# Editing a minibinder against a MarR family regulator

The target is a MarR family transcriptional regulator from Eubacteriales.

Target sequence: MKDEKWLESMEKLGTVRLFSSLYVKKSRKGALTSAQEIDLLFRTALAEEALTPLDLSYAMGIRKNAVSRLIEDLTKKHLVQKIECKKDKRSYYLKITENGKKELDDTYYYYMEPFYELQRNLGEEDFDTLMKLIQKANDSAMDKK

Starting binder sequence: MKKIKLKKSDLEKLELPEEGKGKIYKIKSKELGVVIFVFVIRNKKGEYEANVLVRDRKTKKTVSLYEGPLTTKEEIEELINRAIEKLFE

Predicted starting complex, target first:
């Protein structure tokens, strides 16, 4: 017999999965770029300091070889370029291209409109609180590694 | 310290999206010492929704404001300046 604590945990997990289904878009069928490629582009475009593959592996929560494959695909599509580090020629930073910026603009509505809807549904205060708590949870999990 | 508004030349760079589209802008202001991110979508009714994030480059203090529905570029420009003012209050 399952106890009440286990049932509550399963209900909470289901709620998070429903939230994901409602507000987090999957890759658009037939699109030039995947959702992961857009995530990488978005982070690269918005970073104050140029990002390395290691920075992206950490930020995206995926392994470095997965990041490398995304970067190679994006490079082939001319959406990013690699910039050699002057201090270490085996290292590189990423720079978004003009084509990459256009791809972000072209896909922004698709990926982000659900978050605008979420913001409208919750109101600004509750939306801000939700985002801060998610960030706090993510930070806590990443710090343990 | 007072008169904390973004230059007109920086604001003129904003090109608003078409219906069913979005735009992302990153503006560095050396004068104010901030980085500004502007995210805009335009719905099928032609109305805009905007999120503005302003970050102090030294302290990393950040302000984020949302406004929608909006109908003009001027309303988005006002939102940007309001976010800047809030950062420095």
């Amino acid at each position: 017999m399952k106890d009440e604590k286990w049932l509550e945990s399963m209900e909470k997990l289901g709620t998070v999965r429903l939230f994901s289904s409602l507000y987090v878009k999957k890759s658009r069928k037939g699109a030039l770029t995947s959702a992961q490629e857009i995530d990488l582009l978005f982070r690269t475009a918005l970073a104050e300091e140029a990002l390395t593959p290691l920075d992206l592996s950490y930020a995206m929560g995926i392994r470095k070889n997965a990041v490398s494959r995304l970067i190679e695909d994006l490079t082939k599509k001319h959406l990013v370029q690699k910039i050699e580090c002057k201090k270490d020629k085996r290292s590189y930073y990423l720079k978004i291209t003009e084509n990459g910026k256009k791809e972000l603009d072209d896909t922004y509505y698709y990926y982000m409109e659900p978050f605008y809807e979420l913001q409208r549904n919750l109101g600004e205060e509750d939306f801000d609180t939700l985002m801060k708590l998610i960030q706090k949870a993510n930070d806590s999990a990443m710090d343990k590694k | 310290m007072k008169k904390i508004k973004l230059k007109k030349s920086d604001l003129e760079k904003l090109e608003l999206p078409e219906e069913g589209k979005g735009k992302i802008y990153k503006i560095k202001s050396k004068e104010l010492g901030v980085v500004i991110f502007v995210f805009v979508i335009r719905n099928k009714k032609g109305e805009y929704e905007a999120n503005v994030l302003v970050r102090d480059r030294k302290t990393k203090k950040t302000v984020s404001l949302y406004e929608g529905p909006l109908t003009t570029k001027e309303e988005i420009e006002e939102l940007i300046n309001r976010a800047i003012e809030k950062l420095f209050e």

All structures here are computer models, and every effect on binding is predicted from them rather than measured.

## 1. V40I/T72S

The binder's V40, on strand 2, only grazes target Y108 and Y116, while loop residue T72 has no lasting contact. The variant scores above the starting design and becomes the template, the design on which further edits are made.

I40 and S72 touch no more than their predecessors. Elsewhere, binder K21 gains a salt bridge to target D106, and binder K26 settles against target L46, so any benefit may be indirect.

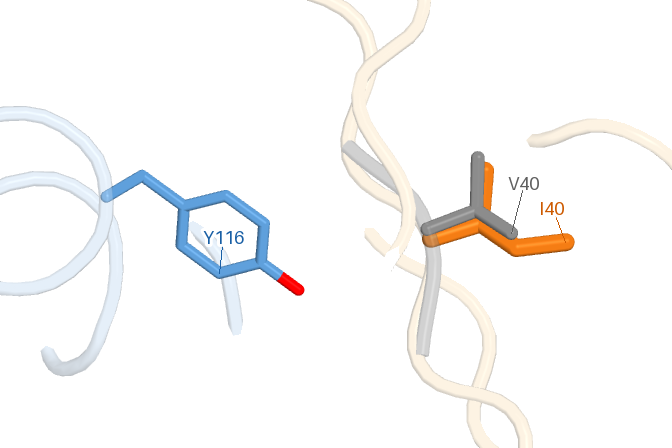
V40I near target Y116, with the old side chain gray, the new one orange and target residues blue. Throughout, dashed lines are the polar contacts of just the one model drawn; the text follows the consensus of the predictions, so the two can differ.

## 2. I41H/Y66F

Binder I41, on strand 2, lies against target Y108, Y109 and Y116; Y66, on strand 4, rests on target Y116, Q119 and E124. The calculation disfavors this pair, and the template stays.

H41 hydrogen-bonds to Y108 and still meets the other tyrosines, but F66 loses E124. Binder I24 and K26 also leave target F42 and L46. That lost packing may outweigh the new bond, though neither edit can be blamed alone.

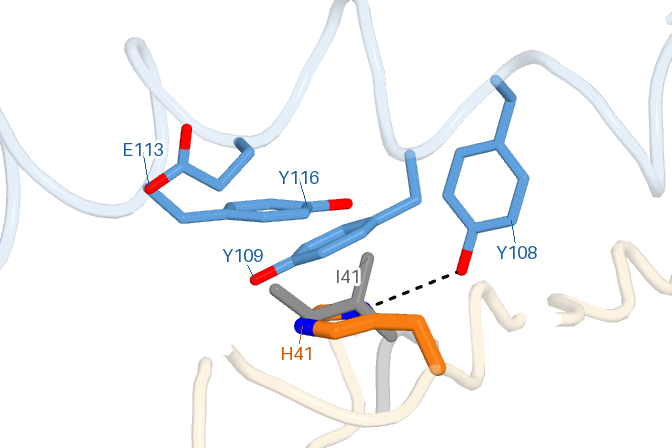
I41H with target Y108, Y109, E113 and Y116.

## 3. I41S/A50G

These edits shrink the binder's I41, with its tyrosine contacts, and A50, which brushes target Y116 from strand 3. The result is expected to be a much weaker binder.

S41 reaches only target Y109, G50 has no stable partner, and binder N51 loses its hydrogen bond to target Q119. Serine probably covers too little aromatic surface, and glycine may loosen the strand.

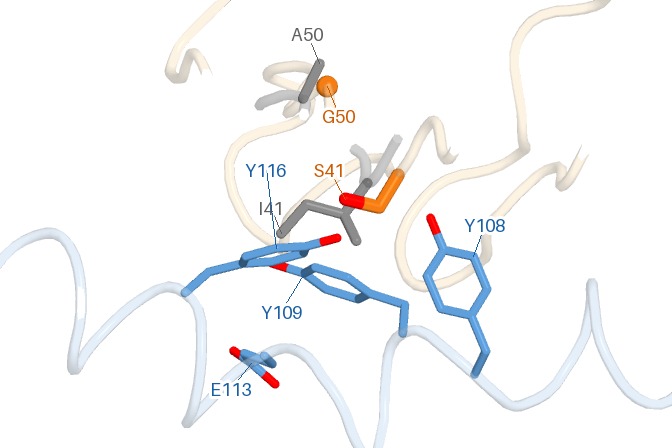
I41S and A50G with target Y108, Y109, E113 and Y116.

## 4. G22K/K28E

On the binder's strand 1, G22 makes a backbone-to-backbone hydrogen bond with target D105, and K28 sits at the fringe of target E48. The variant scores far below the template.

No reliable binding arrangement emerges, so explanations are tentative. Lysine may crowd the close backbone approach that glycine allows, while E28 could repel E48.

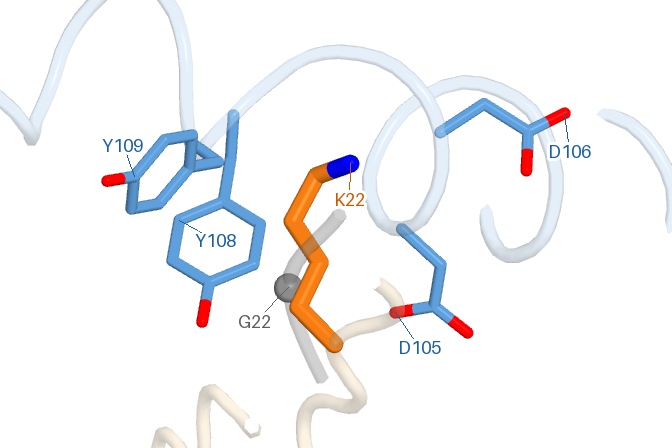
G22K with target D105, D106, Y108 and Y109.

## 5. K26R/R42H

Binder K26, on strand 1, leans on target L46 and hydrogen-bonds to the backbone of target A47. Binder R42 skims target Y109. A weaker binder is expected from these edits.

R26 makes only glancing contact with target A45, A47 and E48, and H42 remains peripheral. The bridge from binder K21 to target D106 disappears. Arginine keeps the charge, but its broader tip may fit this spot less well.

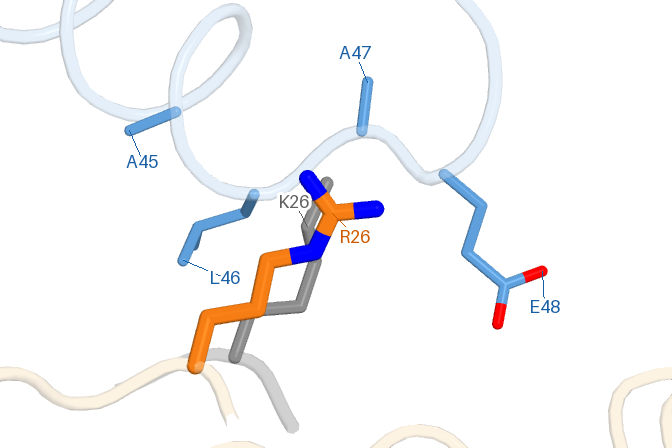
K26R with target A45, L46, A47 and E48.

## 6. G20H/K44E

The binder's G20, on strand 1, and K44, in a loop, both have marginal contact with target Y109. The calculation strongly disfavors the variant.

H20 packs against target Y109 and E113 and hydrogen-bonds to the latter, while E44 makes no lasting contact. However, binder K26 loses target L46, and binder F39 loses its backbone hydrogen bond with target Y116. New contacts at the edge may come at the expense of established ones.

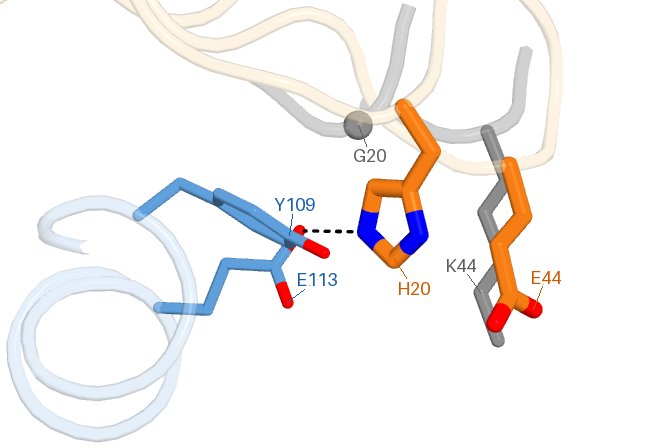
G20H and K44E with target Y109 and E113.

## 7. G22A/I24T/R42K/R57K

Binder G22 bonds to the backbone of target D105. Nearby I24 nestles against target F42, L104 and Y108 and makes a backbone hydrogen bond with D105. Binder R42 is peripheral, and loop residue R57 has no regular partner. Together the edits score far below the template.

A22 meets Y108, and T24 hydrogen-bonds with target K101 and D105, but of I24's packing partners only Y108 remains. Neither new lysine adds anything, and binder K21 and K23 lose their salt bridges. A small polar threonine is plausibly a poor match for this hydrophobic patch, though that edit is not isolated.

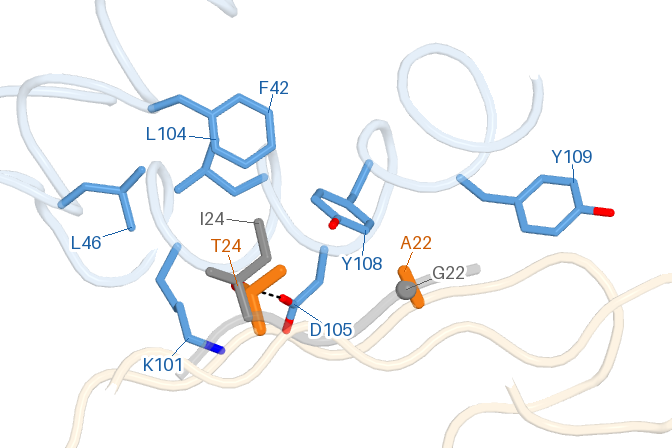
I24T and G22A with target F42, L46, K101, L104, D105, Y108 and Y109.

## 8. K26W/N51F

Aromatic rings replace binder K26, which engages target L46 and A47, and N51, which hydrogen-bonds from strand 3 to target Q119. This is expected to be a far weaker binder.

The model cannot place it on the target with confidence. Both edits exchange a hydrogen-bonding side chain for a bulky ring, so crowding or lost polar contacts could be responsible.

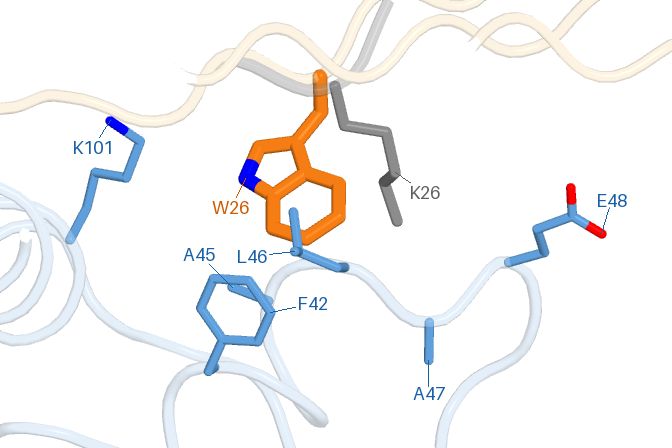
K26W laid onto the template's pose, with target F42, A45, L46, A47, E48 and K101.

## 9. F39V/Y66K

Binder F39, on strand 2, packs against target F42, L46 and Y108, and its backbone bonds with target Y116. Binder Y66 covers target Y116, Q119 and E124. The variant is heavily disfavored by the calculation.

Its position on the target is uncertain. Valine probably cannot span the hydrophobic patch, and lysine lacks tyrosine's flat face, but the two effects cannot be separated.

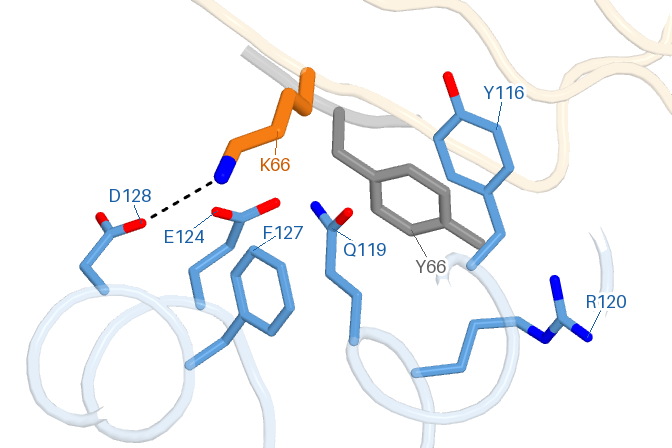
Y66K with target Y116, Q119, R120, E124, F127 and D128.

## 10. G20K/F39Y

Binder G20, at the margin of target Y109, gains a long side chain, and F39, against target F42, L46 and Y108, gains a hydroxyl. The pair scores below the template.

K20 now rests on Y109, and Y39 retains all of phenylalanine's contacts, so the contacts do not explain the decline. Burying a hydroxyl or giving up glycine's flexibility might carry a cost.

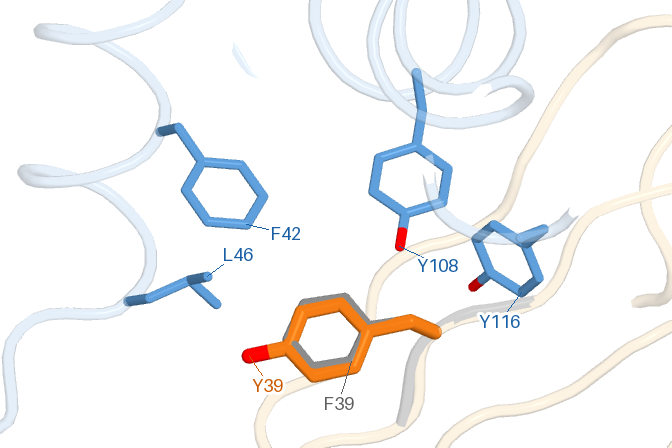
F39Y with target F42, L46, Y108 and Y116.

## 11. G20K/K26I

The same edit beside target Y109 is paired with replacement of binder K26, the partner of target L46 and A47. The variant is expected to be a weaker binder.

K20 again meets Y109. I26 moves to target A45 and cannot supply lysine's side-chain hydrogen bond. Binder K21 and K23 lose their salt bridges, and binder F39 leaves target F42. These losses may matter, although G20K, shared with variant 10, could also contribute.

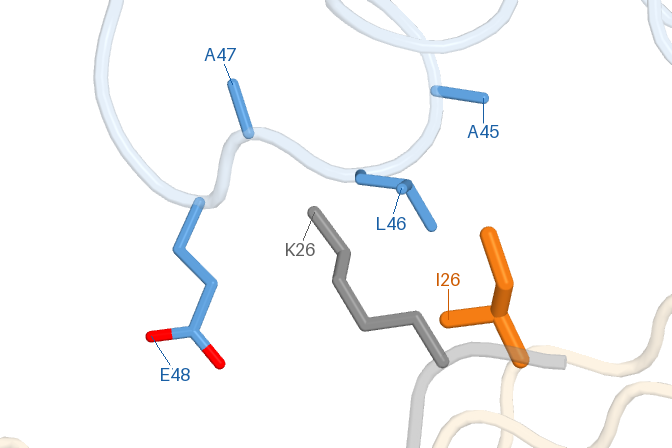
K26I with target A45, L46, A47 and E48.

## 12. I41H/E49D

Binder I41 lies against target Y108, Y109 and Y116. Binder E49, on strand 3, packs against target Y116 and R120 and forms a salt bridge with the latter. The calculation favors this variant, which becomes the template.

The binder shifts on the target. Binder I40 and H41 make backbone hydrogen bonds with Y108, and H41 rests on Y109. D49 hydrogen-bonds to Y109 and packs against it and Y116. Binder R55 gains a bond to the backbone of target L46, while binder K26 releases L46 and A47, and K21's salt bridge is lost.

I41H also appeared in the disfavored variant 2, so its value seems to depend on context. The shorter aspartate may allow a seating that suits histidine.

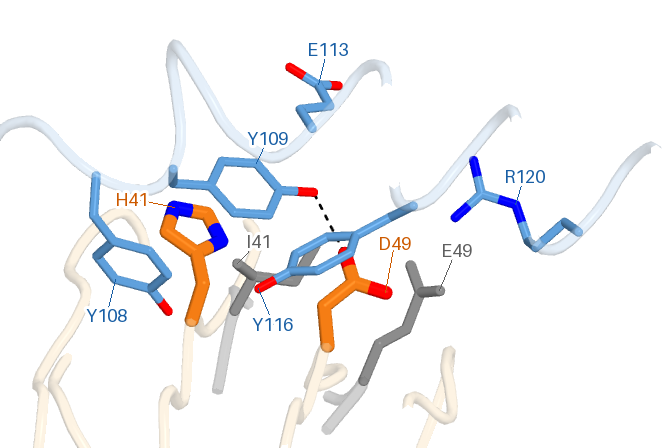
E49D and I41H with target Y108, Y109, E113, Y116 and R120.

## 13. R55Q/R57I/R82H/K86Y

In the new template, binder R55 on strand 3 and R57 in the following loop form salt bridges with target E48, and R55 also bonds to the backbone of target L46. On the binder's helix 2, K86 pairs with target E124 and D128, while R82 has no partner. The variant scores far below the template.

None of the replacements holds a contact. Binder K28 and V35 pick up E48, apparently without compensating. Removing positive charge opposite both acidic patches is the likely cause.

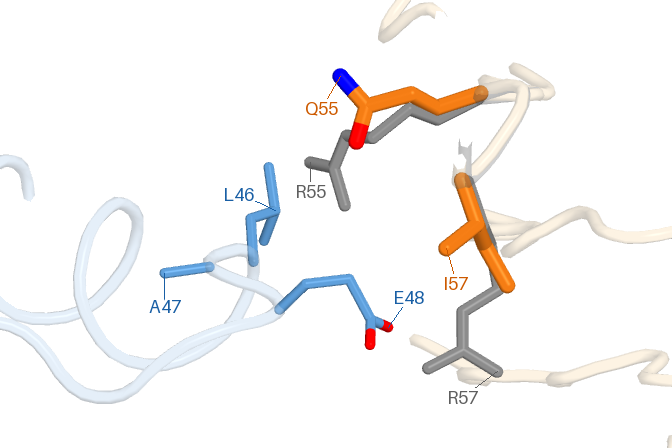
R55Q and R57I with target L46, A47 and E48.

## 14. H41E/D49E/N51Y/K60L

Binder H41, D49 and N51 together engage target Y108, Y109 and Y116, while K60, on strand 4, only grazes target E48. A much weaker binder is expected.

No dependable model of the complex results. Glutamate at 49 was tolerated earlier, but with E41 on the adjacent strand it may create repulsion. Y51, like F51 in variant 8, could also be too bulky.

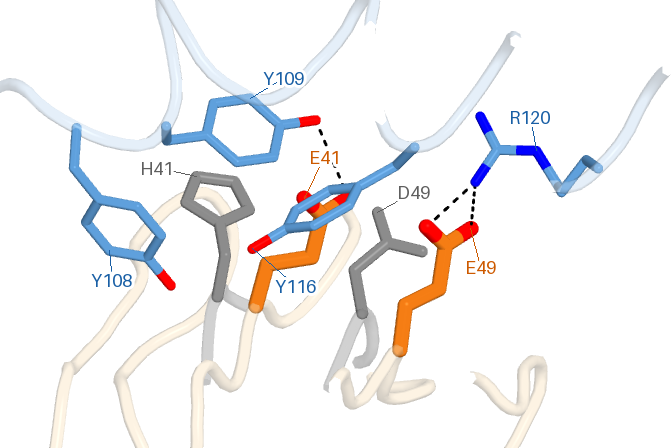
D49E and H41E with target Y108, Y109, Y116 and R120.

## 15. A50V/N51E/V63A/Y66F

Binder N51 rests on target Y116. Binder Y66 lies against target Y116, Q119 and R120 and hydrogen-bonds to R120. The binder's A50 and V63 have no lasting target contact. This combination scores above the template and replaces it.

E51 keeps the packing on Y116 and adds a hydrogen bond, plausibly accepting it from the tyrosine hydroxyl. F66 retains its packing without the bond to R120, suggesting that the ring matters most there. Binder D49 leaves Y116. V50 and A63 remain off the interface but might affect the fold, so no single edit earns the credit.

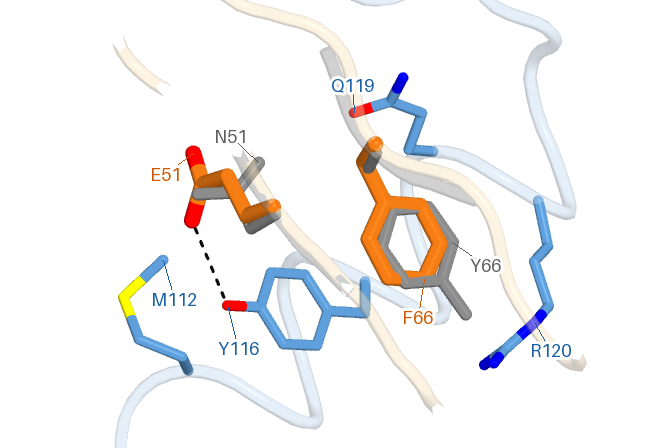
Y66F and N51E with target M112, Y116, Q119 and R120.

## 16. K23V/F37M

Binder K23, on strand 1, forms a salt bridge with target D105, and F37, on strand 2, sits against target L46. The variant is disfavored by the calculation, leaving the template unchanged.

V23 cannot form the bridge and only brushes target D105 and Y108. M37 still reaches L46, but binder F39 and R55 lose it, and binder I24 leaves target F42. Both the missing charge and looser hydrophobic packing may contribute.

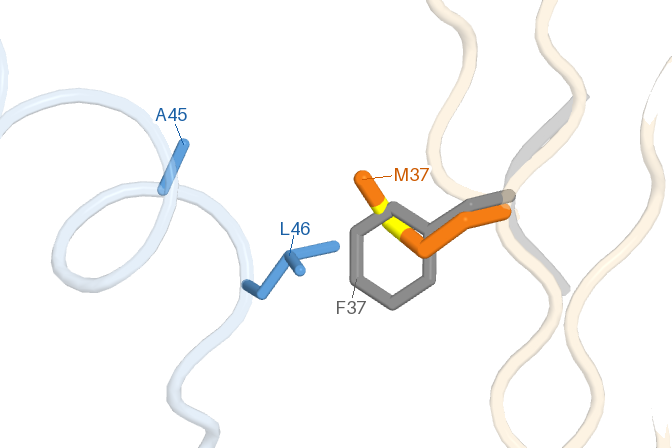
F37M with target A45 and L46.

## The final design and what the target wants

Variant 15 is the best overall, carrying V40I, I41H, E49D, A50V, N51E, V63A, Y66F and T72S. It is expected to be a much stronger binder than the starting design, and its interface is modelled with confidence.

Final binder sequence: MKKIKLKKSDLEKLELPEEGKGKIYKIKSKELGVVIFVFIHRNKKGEYDVEVLVRDRKTKKTASLFEGPLTSKEEIEELINRAIEKLFE

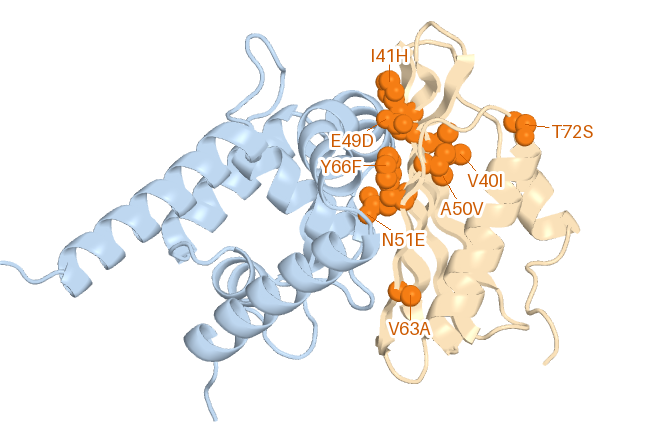
The final complex, with the target pale blue, the binder pale orange and side chains that differ from the start as orange spheres.

The predictions favor hydrophobic cover for target F42, L46, L104 and Y108, supplied by isoleucine at binder position 24 and phenylalanines at 37 and 39. Target Y108, Y109 and Y116 suit a mixture of packing and hydrogen bonds, from the backbone at binder positions 40 and 41 and the side chains of H41, D49 and E51. D49 also pairs with target R120, and an aromatic ring at binder position 66 covers target Y116, Q119 and R120.

Around this core, the predictions favor positive charge facing the target's acidic residues: binder K23 opposite D105, R55 and R57 opposite E48, and K86 opposite E124 and D128.

They disfavor variants that shrink or add polarity to the hydrophobic anchors, strip those charges, replace binder G20, G22 or K26, or put a large ring at 51. Since every variant combines edits, these preferences are inferences, best retested whenever the binder shifts on the target.